Fitting a nanobody to a fibronectin domain of Tenascin-R

A protein surface made of threonines, serines and acidic side chains is already comfortable in water. To take the water's place, a binder has to cover the few greasy spots while finding partners for the polar groups it buries. That is the problem posed by this site on a fibronectin type-III domain of human Tenascin-R, and the binder is a 117-residue nanobody.

The target sequence: SPRDLMVTASSETSISLIWTKASGPIDHYRITFTPSSGIASEVTVPKDRTSYTLTDLEPGAEYIISVTAERGRQQSLESTVDAFTGFRPI

The starting nanobody: DVQLVESGGGVVQPGGSLRLSCVASGYTSSFPFQGWYRQAPGKEREKVAHINRNGKIKYADSAKGRFTISRDESKNTVYLQMNSLRPEDTAAYYCRALESRGYKVYWGQGTLVTVSS

Predicted complex (target, then binder):
């Protein structure tokens, strides 16, 4: 499973992530990100990546973010963090 | 659907202690993220503490050293032990959980904590 998921940066609409690669063979990573008042979204990330930047996020929102590794129909235990996008006053 | 029910709030003097409980029911999978949040009158909701499935805990700066989050998996209950309470801790306290099936976020109804002399 991926380990040590961490937030490295955030902006009003983005959150940058890093993690430690899964210890076994995998097909890809899946990142699921859920705002506090919304529905989960997901992206698939190639197996050779250990970082990714989520974009087009809601400003001023908290997201709970999980990364799993997938192989075929099997999914690893997740690594999970929360993060907050910035708010830019008008 | 998951239901989260908080209890343990009340009125307490400064310097006092309270223990909040959040009982989960209706879940079909485990919780990668369980946490406590609070919202004071006129302020935005803020995280107080969380505990991950693997037991990793993180506290807000305002809570460090005074509050302790813990979990009793046999009772599906998450606790927040609040010590050395101050008037600025007055808020509605909410339990939050992410369920791993569907990665859906749930909130409790809240329990009120009032710290006043």

Residues are numbered sequentially along each chain, without an antibody numbering scheme. Every structure and every verdict on binding here comes from computation, with nothing measured. Each candidate edits the working design, the best so far, and is compared with it. Edits always refer to the nanobody.

What happens with F33D? In CDR1, F33 lies against the target's I64, T80 and D82. Predicted binding is reduced, and the complex cannot be modelled with confidence. Aspartate probably gives up nonpolar cover for I64 while bringing a negative charge close to D82.

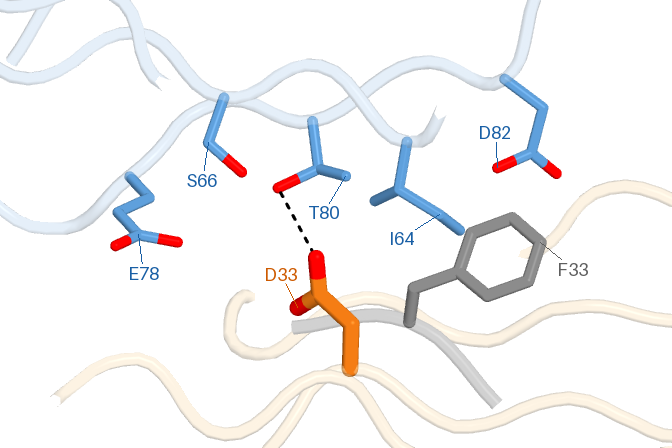
F33D near target I64, T80 and D82, with the old side chain gray, the new one orange and target residues blue. In every panel, a dashed line is a polar contact in that particular model; only those that persist from model to model count as bonds in the text.

How does R53M/R96N/V105Y fare? R53 in CDR2 touches target L77 and forms a salt bridge with E78. In CDR3, R96 meets target S36 and I64 and pairs with E62, while V105 rests on T34. The predicted effect is negative, with no reliable placement of the nanobody. Losing two positive partners for the target's glutamates is a plausible cause, though the edits cannot be separated.

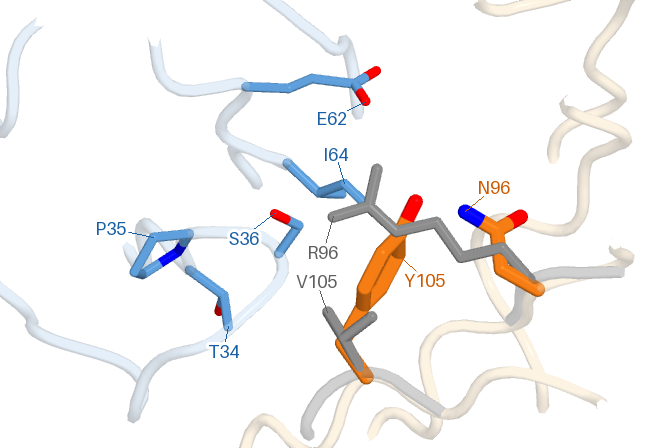
V105Y and R96N, laid onto the earlier pose, near target T34, S36, E62 and I64.

What about N52F/R53S/Y103L? N52 in CDR2 hydrogen-bonds to the backbone of target T80, and R53 pairs with E78. Y103 in CDR3 covers target T32 and S66 and makes a backbone hydrogen bond to T34. Predicted binding is weaker, and the pose is uncertain. A side-chain hydrogen bond, a charge and an aromatic ring go together, and any of them could matter.

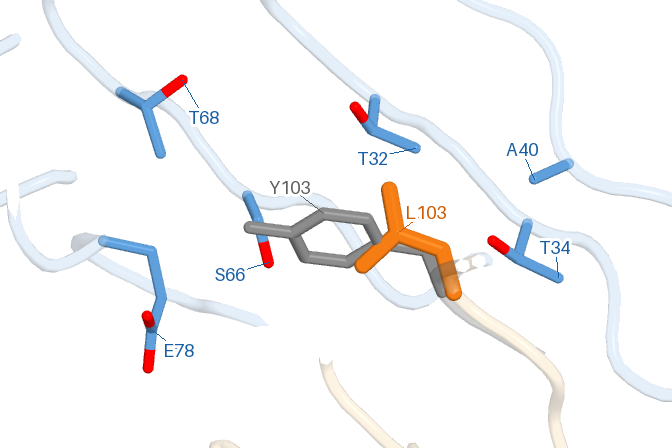
Y103L, laid onto the earlier pose, near target T32, T34 and S66.

Does R96K make a difference? The arginine sits against target S36 and I64 and pairs with E62. Predicted binding is greatly improved, and this becomes the working design. Lysine keeps the salt bridge and the I64 contact, and now hydrogen-bonds to S36. Its compact amino group may fit between the serine and glutamate better than arginine's broad, flat tip.

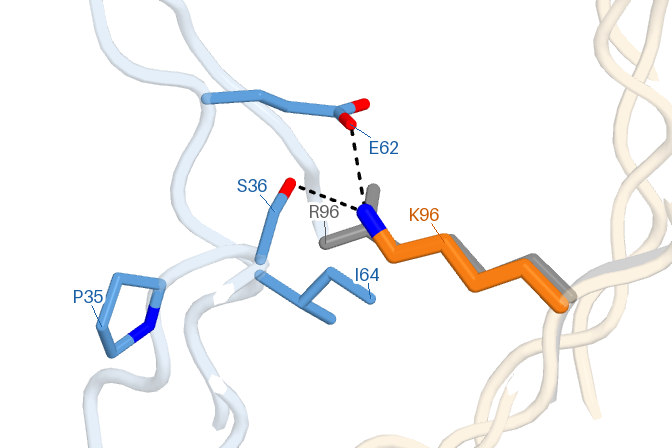
R96K beside target S36, E62 and I64.

What does N52L do to the design carrying K96? The asparagine's contact is its hydrogen bond to the target's T80 backbone. Predicted binding is essentially unchanged, so the working design stays. Leucine leans on T80 instead, and the nanobody's framework K47 gains a salt bridge to target E62. These gains seem to roughly offset the lost bond.

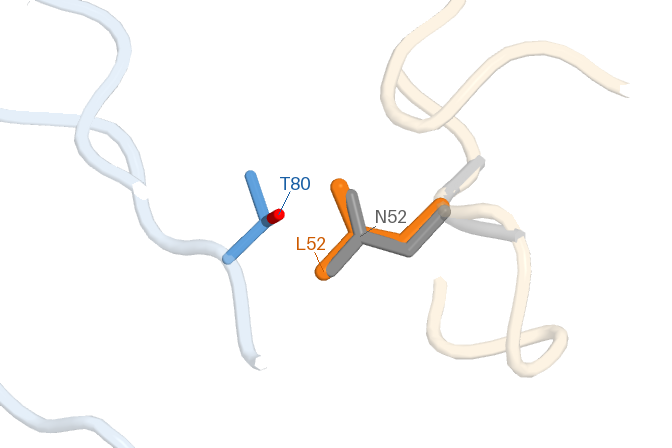
N52L beside target T80.

Where does P32L/K96R/V105W lead? P32 in CDR1 touches target E78, K96 engages S36, E62 and I64, and V105 contacts T34. The predicted effect is strongly negative, and no trustworthy pose emerges. Restoring arginine presumably surrenders the lysine's advantage, but the two bulkier replacements may contribute too.

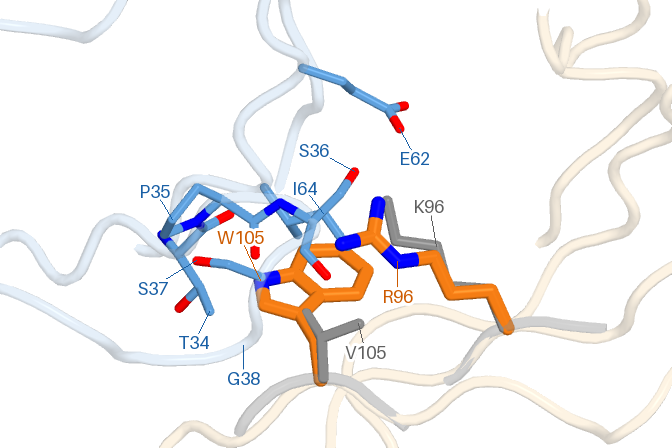
V105W and K96R, laid onto the earlier pose, near target T34, S36, E62 and I64.

What does V105W do alone? It puts the largest side chain where a small valine meets target T34. Predicted binding is much weaker. Tryptophan reaches the target's T34, S36 and I64 and hydrogen-bonds to the P35 and G38 backbone, while K47 gains E62 and K96 gains the S36 backbone. However, the nanobody's F33 loses D82, its framework Y37 no longer lies against E62, and N52 loses its bond to T80. The ring appears to win local contacts by unsettling the fit elsewhere.

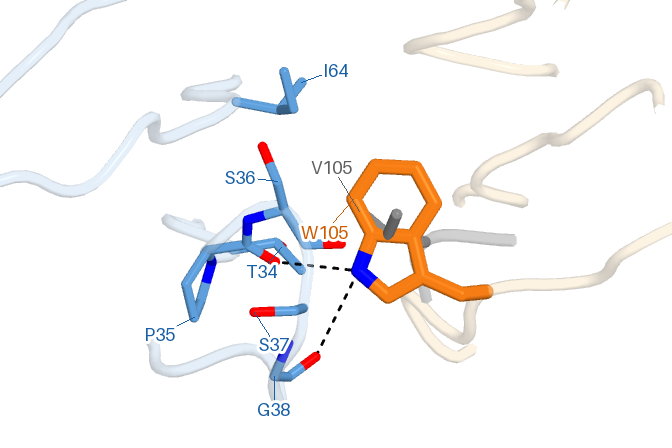
V105W near target T34, P35, S36, G38 and I64.

And P32L by itself? The proline lies against target E78. Predicted binding drops sharply, leaving the nanobody without a dependable position. Proline restricts the backbone, so it may hold CDR1 in a shape that presents the neighboring F33 to the target.

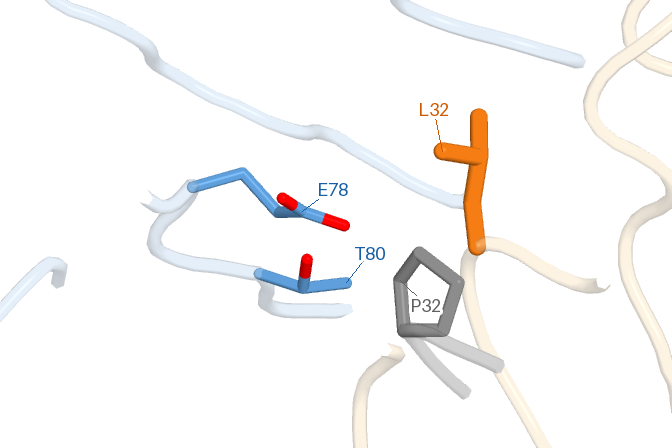
P32L near target E78 and T80.

How does Y103L behave on its own? The tyrosine spans target T32 and S66, with its backbone bonded to T34. Predicted binding is greatly reduced, and the modelled arrangement is unreliable. Leucine could make the same backbone bond, so the likely loss is the broad ring, which suits a flat stretch of small side chains.

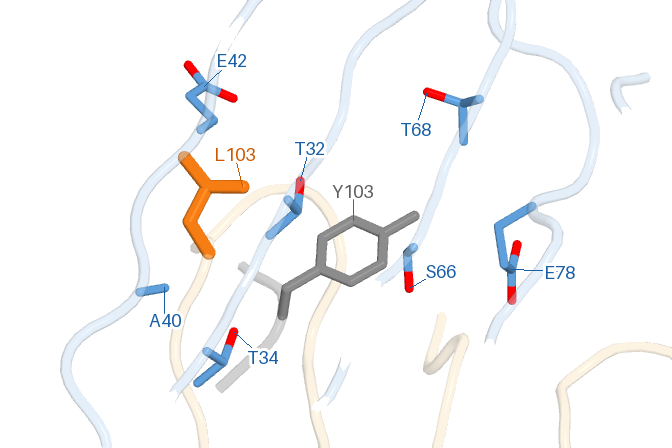
Y103L near target T32, T34 and S66.

What follows from N52G? It removes the side chain that bonds to the backbone of target T80. The predicted effect is large and negative, with no convincing pose. Since leucine is tolerated here, that particular bond seems dispensable. Glycine, however, leaves nothing to touch T80 and may loosen CDR2.

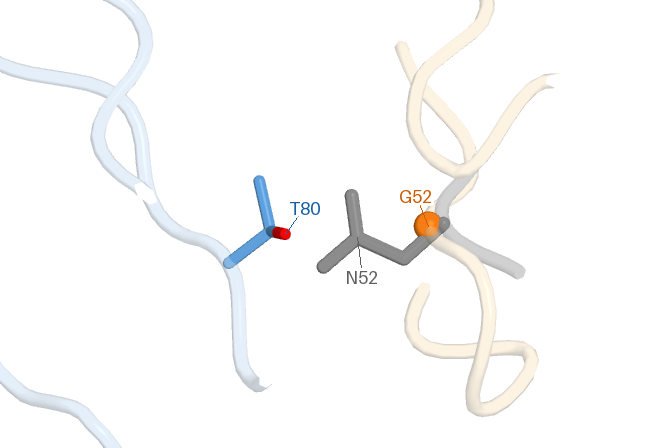
N52G, laid onto the earlier pose, beside target T80.

What is the effect of R53Q/L98E/G102W? R53 pairs with target E78 and touches L77. In CDR3, L98 now contacts target T34 and I64, and G102 just grazes A40. Predicted binding is far weaker, and the docking is unresolved. Burying glutamate against I64 looks costly, but the lost salt bridge or the added bulk could also be responsible.

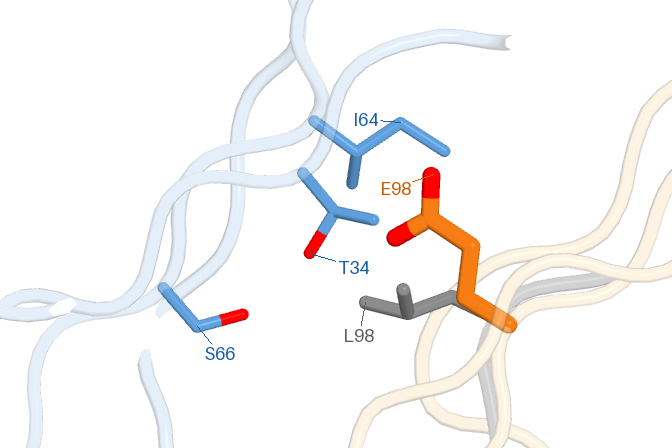
L98E, laid onto the earlier pose, near target T34, I64 and S66.

How do F33Y/Y103L/V105W work together? The original residues cover target I64, T80 and D82 from position 33, T32 and S66 from 103, and T34 from 105. Predicted binding is heavily reduced, with no well-defined complex. Y103L and V105W are each damaging alone, so this says little about F33Y.

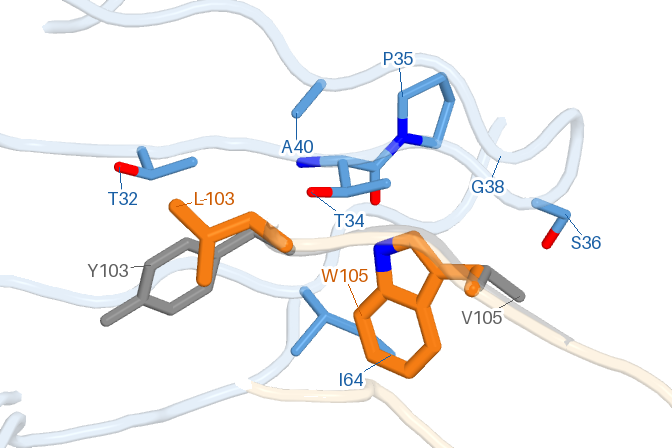
V105W and Y103L, laid onto the earlier pose, near target T32, T34, S36 and I64.

What comes of F33Y/L98T/K104E? F33 and L98 share target I64, and K104 in CDR3 only brushes target G38. The predicted effect is again strongly negative, and the pose is in doubt. Two new hydroxyls around I64 may spoil a nonpolar contact, and the charge reversal may sit poorly with an acidic site. No single edit can be blamed.

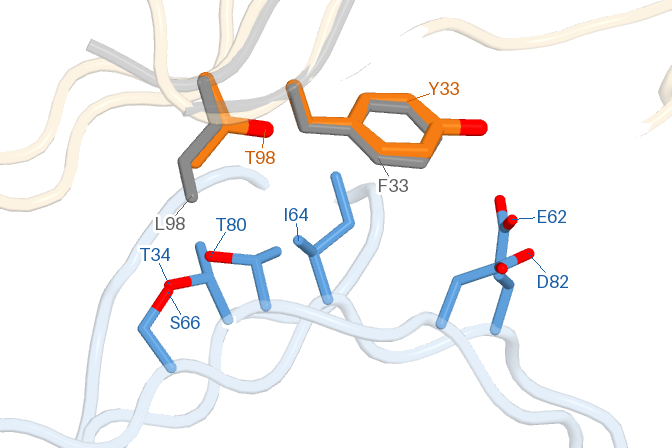
F33Y and L98T, laid onto the earlier pose, near target T34, I64, T80 and D82.

What does N52L/N54Q/S100R bring? N52 bonds to the backbone of target T80, while N54 in CDR2 and S100 in CDR3 have no consistent contact. Predicted binding is stronger, and all three edits join K96 in the working design. R100 forms a salt bridge with target E78 and hydrogen-bonds to Q75 and the S76 backbone. L52 rests on T80, K47 picks up E62, and Q54 makes no lasting contact. With N52L neutral alone, the arginine's reach into this polar loop is the likeliest explanation, although S100R is never tested separately.

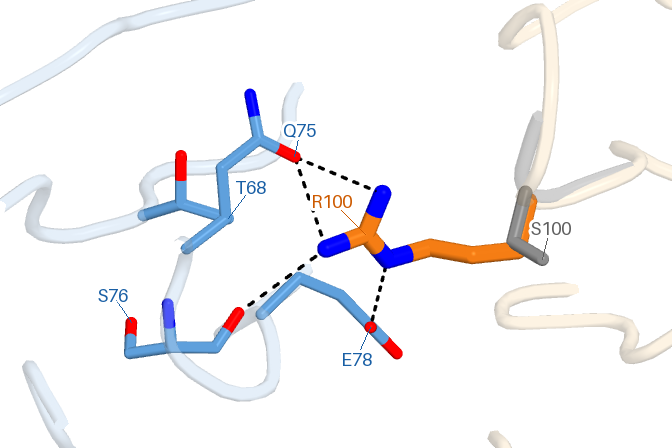
S100R near target Q75, S76 and E78.

How does P32L play out in this new background? The proline still touches target E78. Predicted binding is much reduced. This time there is a pose to inspect: leucine keeps the E78 contact, and the nanobody's K58 gains a salt bridge to D82. But F33 loses D82, R53 loses L77, and K96 loses its hydrogen bond to S36. Such scattered losses fit the idea that proline helps set the interface's shape.

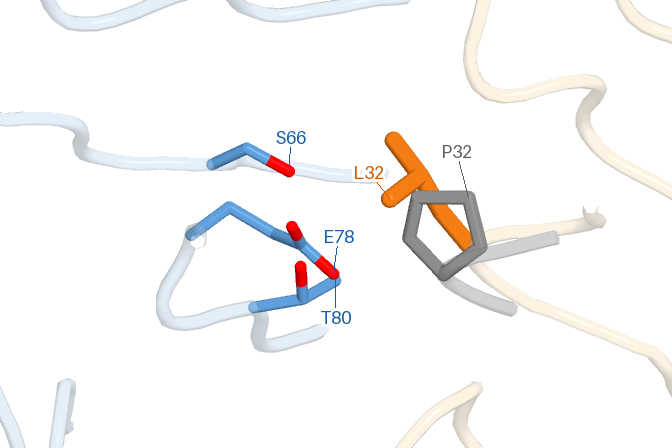
P32L near target S66, E78 and T80.

What happens with P32L/Q34E/V105W? P32 meets target E78, V105 meets T34, and Q34 in CDR1 has no regular partner. Predicted binding is weaker, and the nanobody shifts. L32 keeps E78 and E34 finds no steady contact, while W105 spreads over target T34, P35, S36 and I64 with hydrogen bonds to the backbone. The nanobody's H50 gains D82 and L52 gains V81, but F33 loses D82 and Y37 loses E62 altogether. The contacts do not explain why the penalty is smaller than for P32L alone.

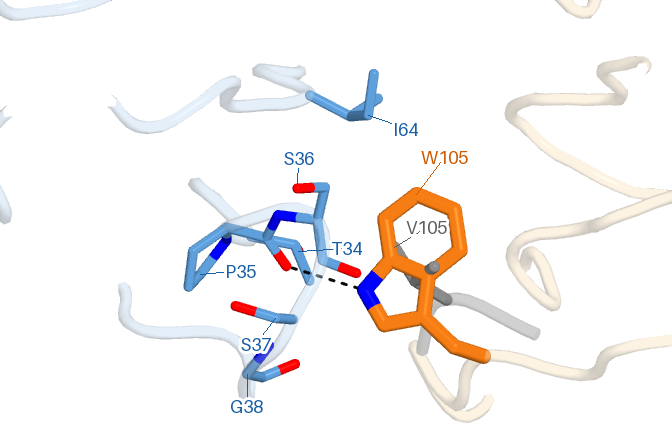
V105W near target T34, P35, S36 and I64.

The best design overall carries N52L/N54Q/R96K/S100R. Its modelled interface is confident, and its predicted binding is far stronger than that of the starting nanobody.

The final sequence: DVQLVESGGGVVQPGGSLRLSCVASGYTSSFPFQGWYRQAPGKEREKVAHILRQGKIKYADSAKGRFTISRDESKNTVYLQMNSLRPEDTAAYYCKALERRGYKVYWGQGTLVTVSS

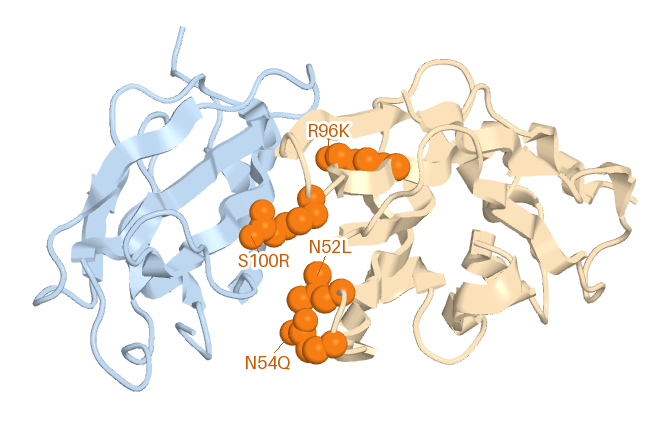
The final complex, with the target pale blue, the nanobody pale orange and the changed side chains as orange spheres.

The predictions favor nonpolar cover for the target's I64, with well-placed positive charges around it. On the nanobody, F33 and L98 provide that cover, and Y103 lays an aromatic ring over target T32 and S66. Position 96 prefers lysine to arginine for bridging target S36 and E62. R53 and R100 meet target E78, and K47 pairs with E62 and D82. Framework Y37 and W107 add hydrogen bonds to target E62 and the S36 backbone.

The predictions also favor proline at 32, a small side chain such as valine at 105, and asparagine or leucine at 52. They argue against aspartate at 33, glycine at 52, leucine at 32 or 103, and tryptophan at 105, even when it makes more contacts. Polar replacements at 98 and removing the charge at 53 also look unfavorable, though that evidence comes only from combined edits.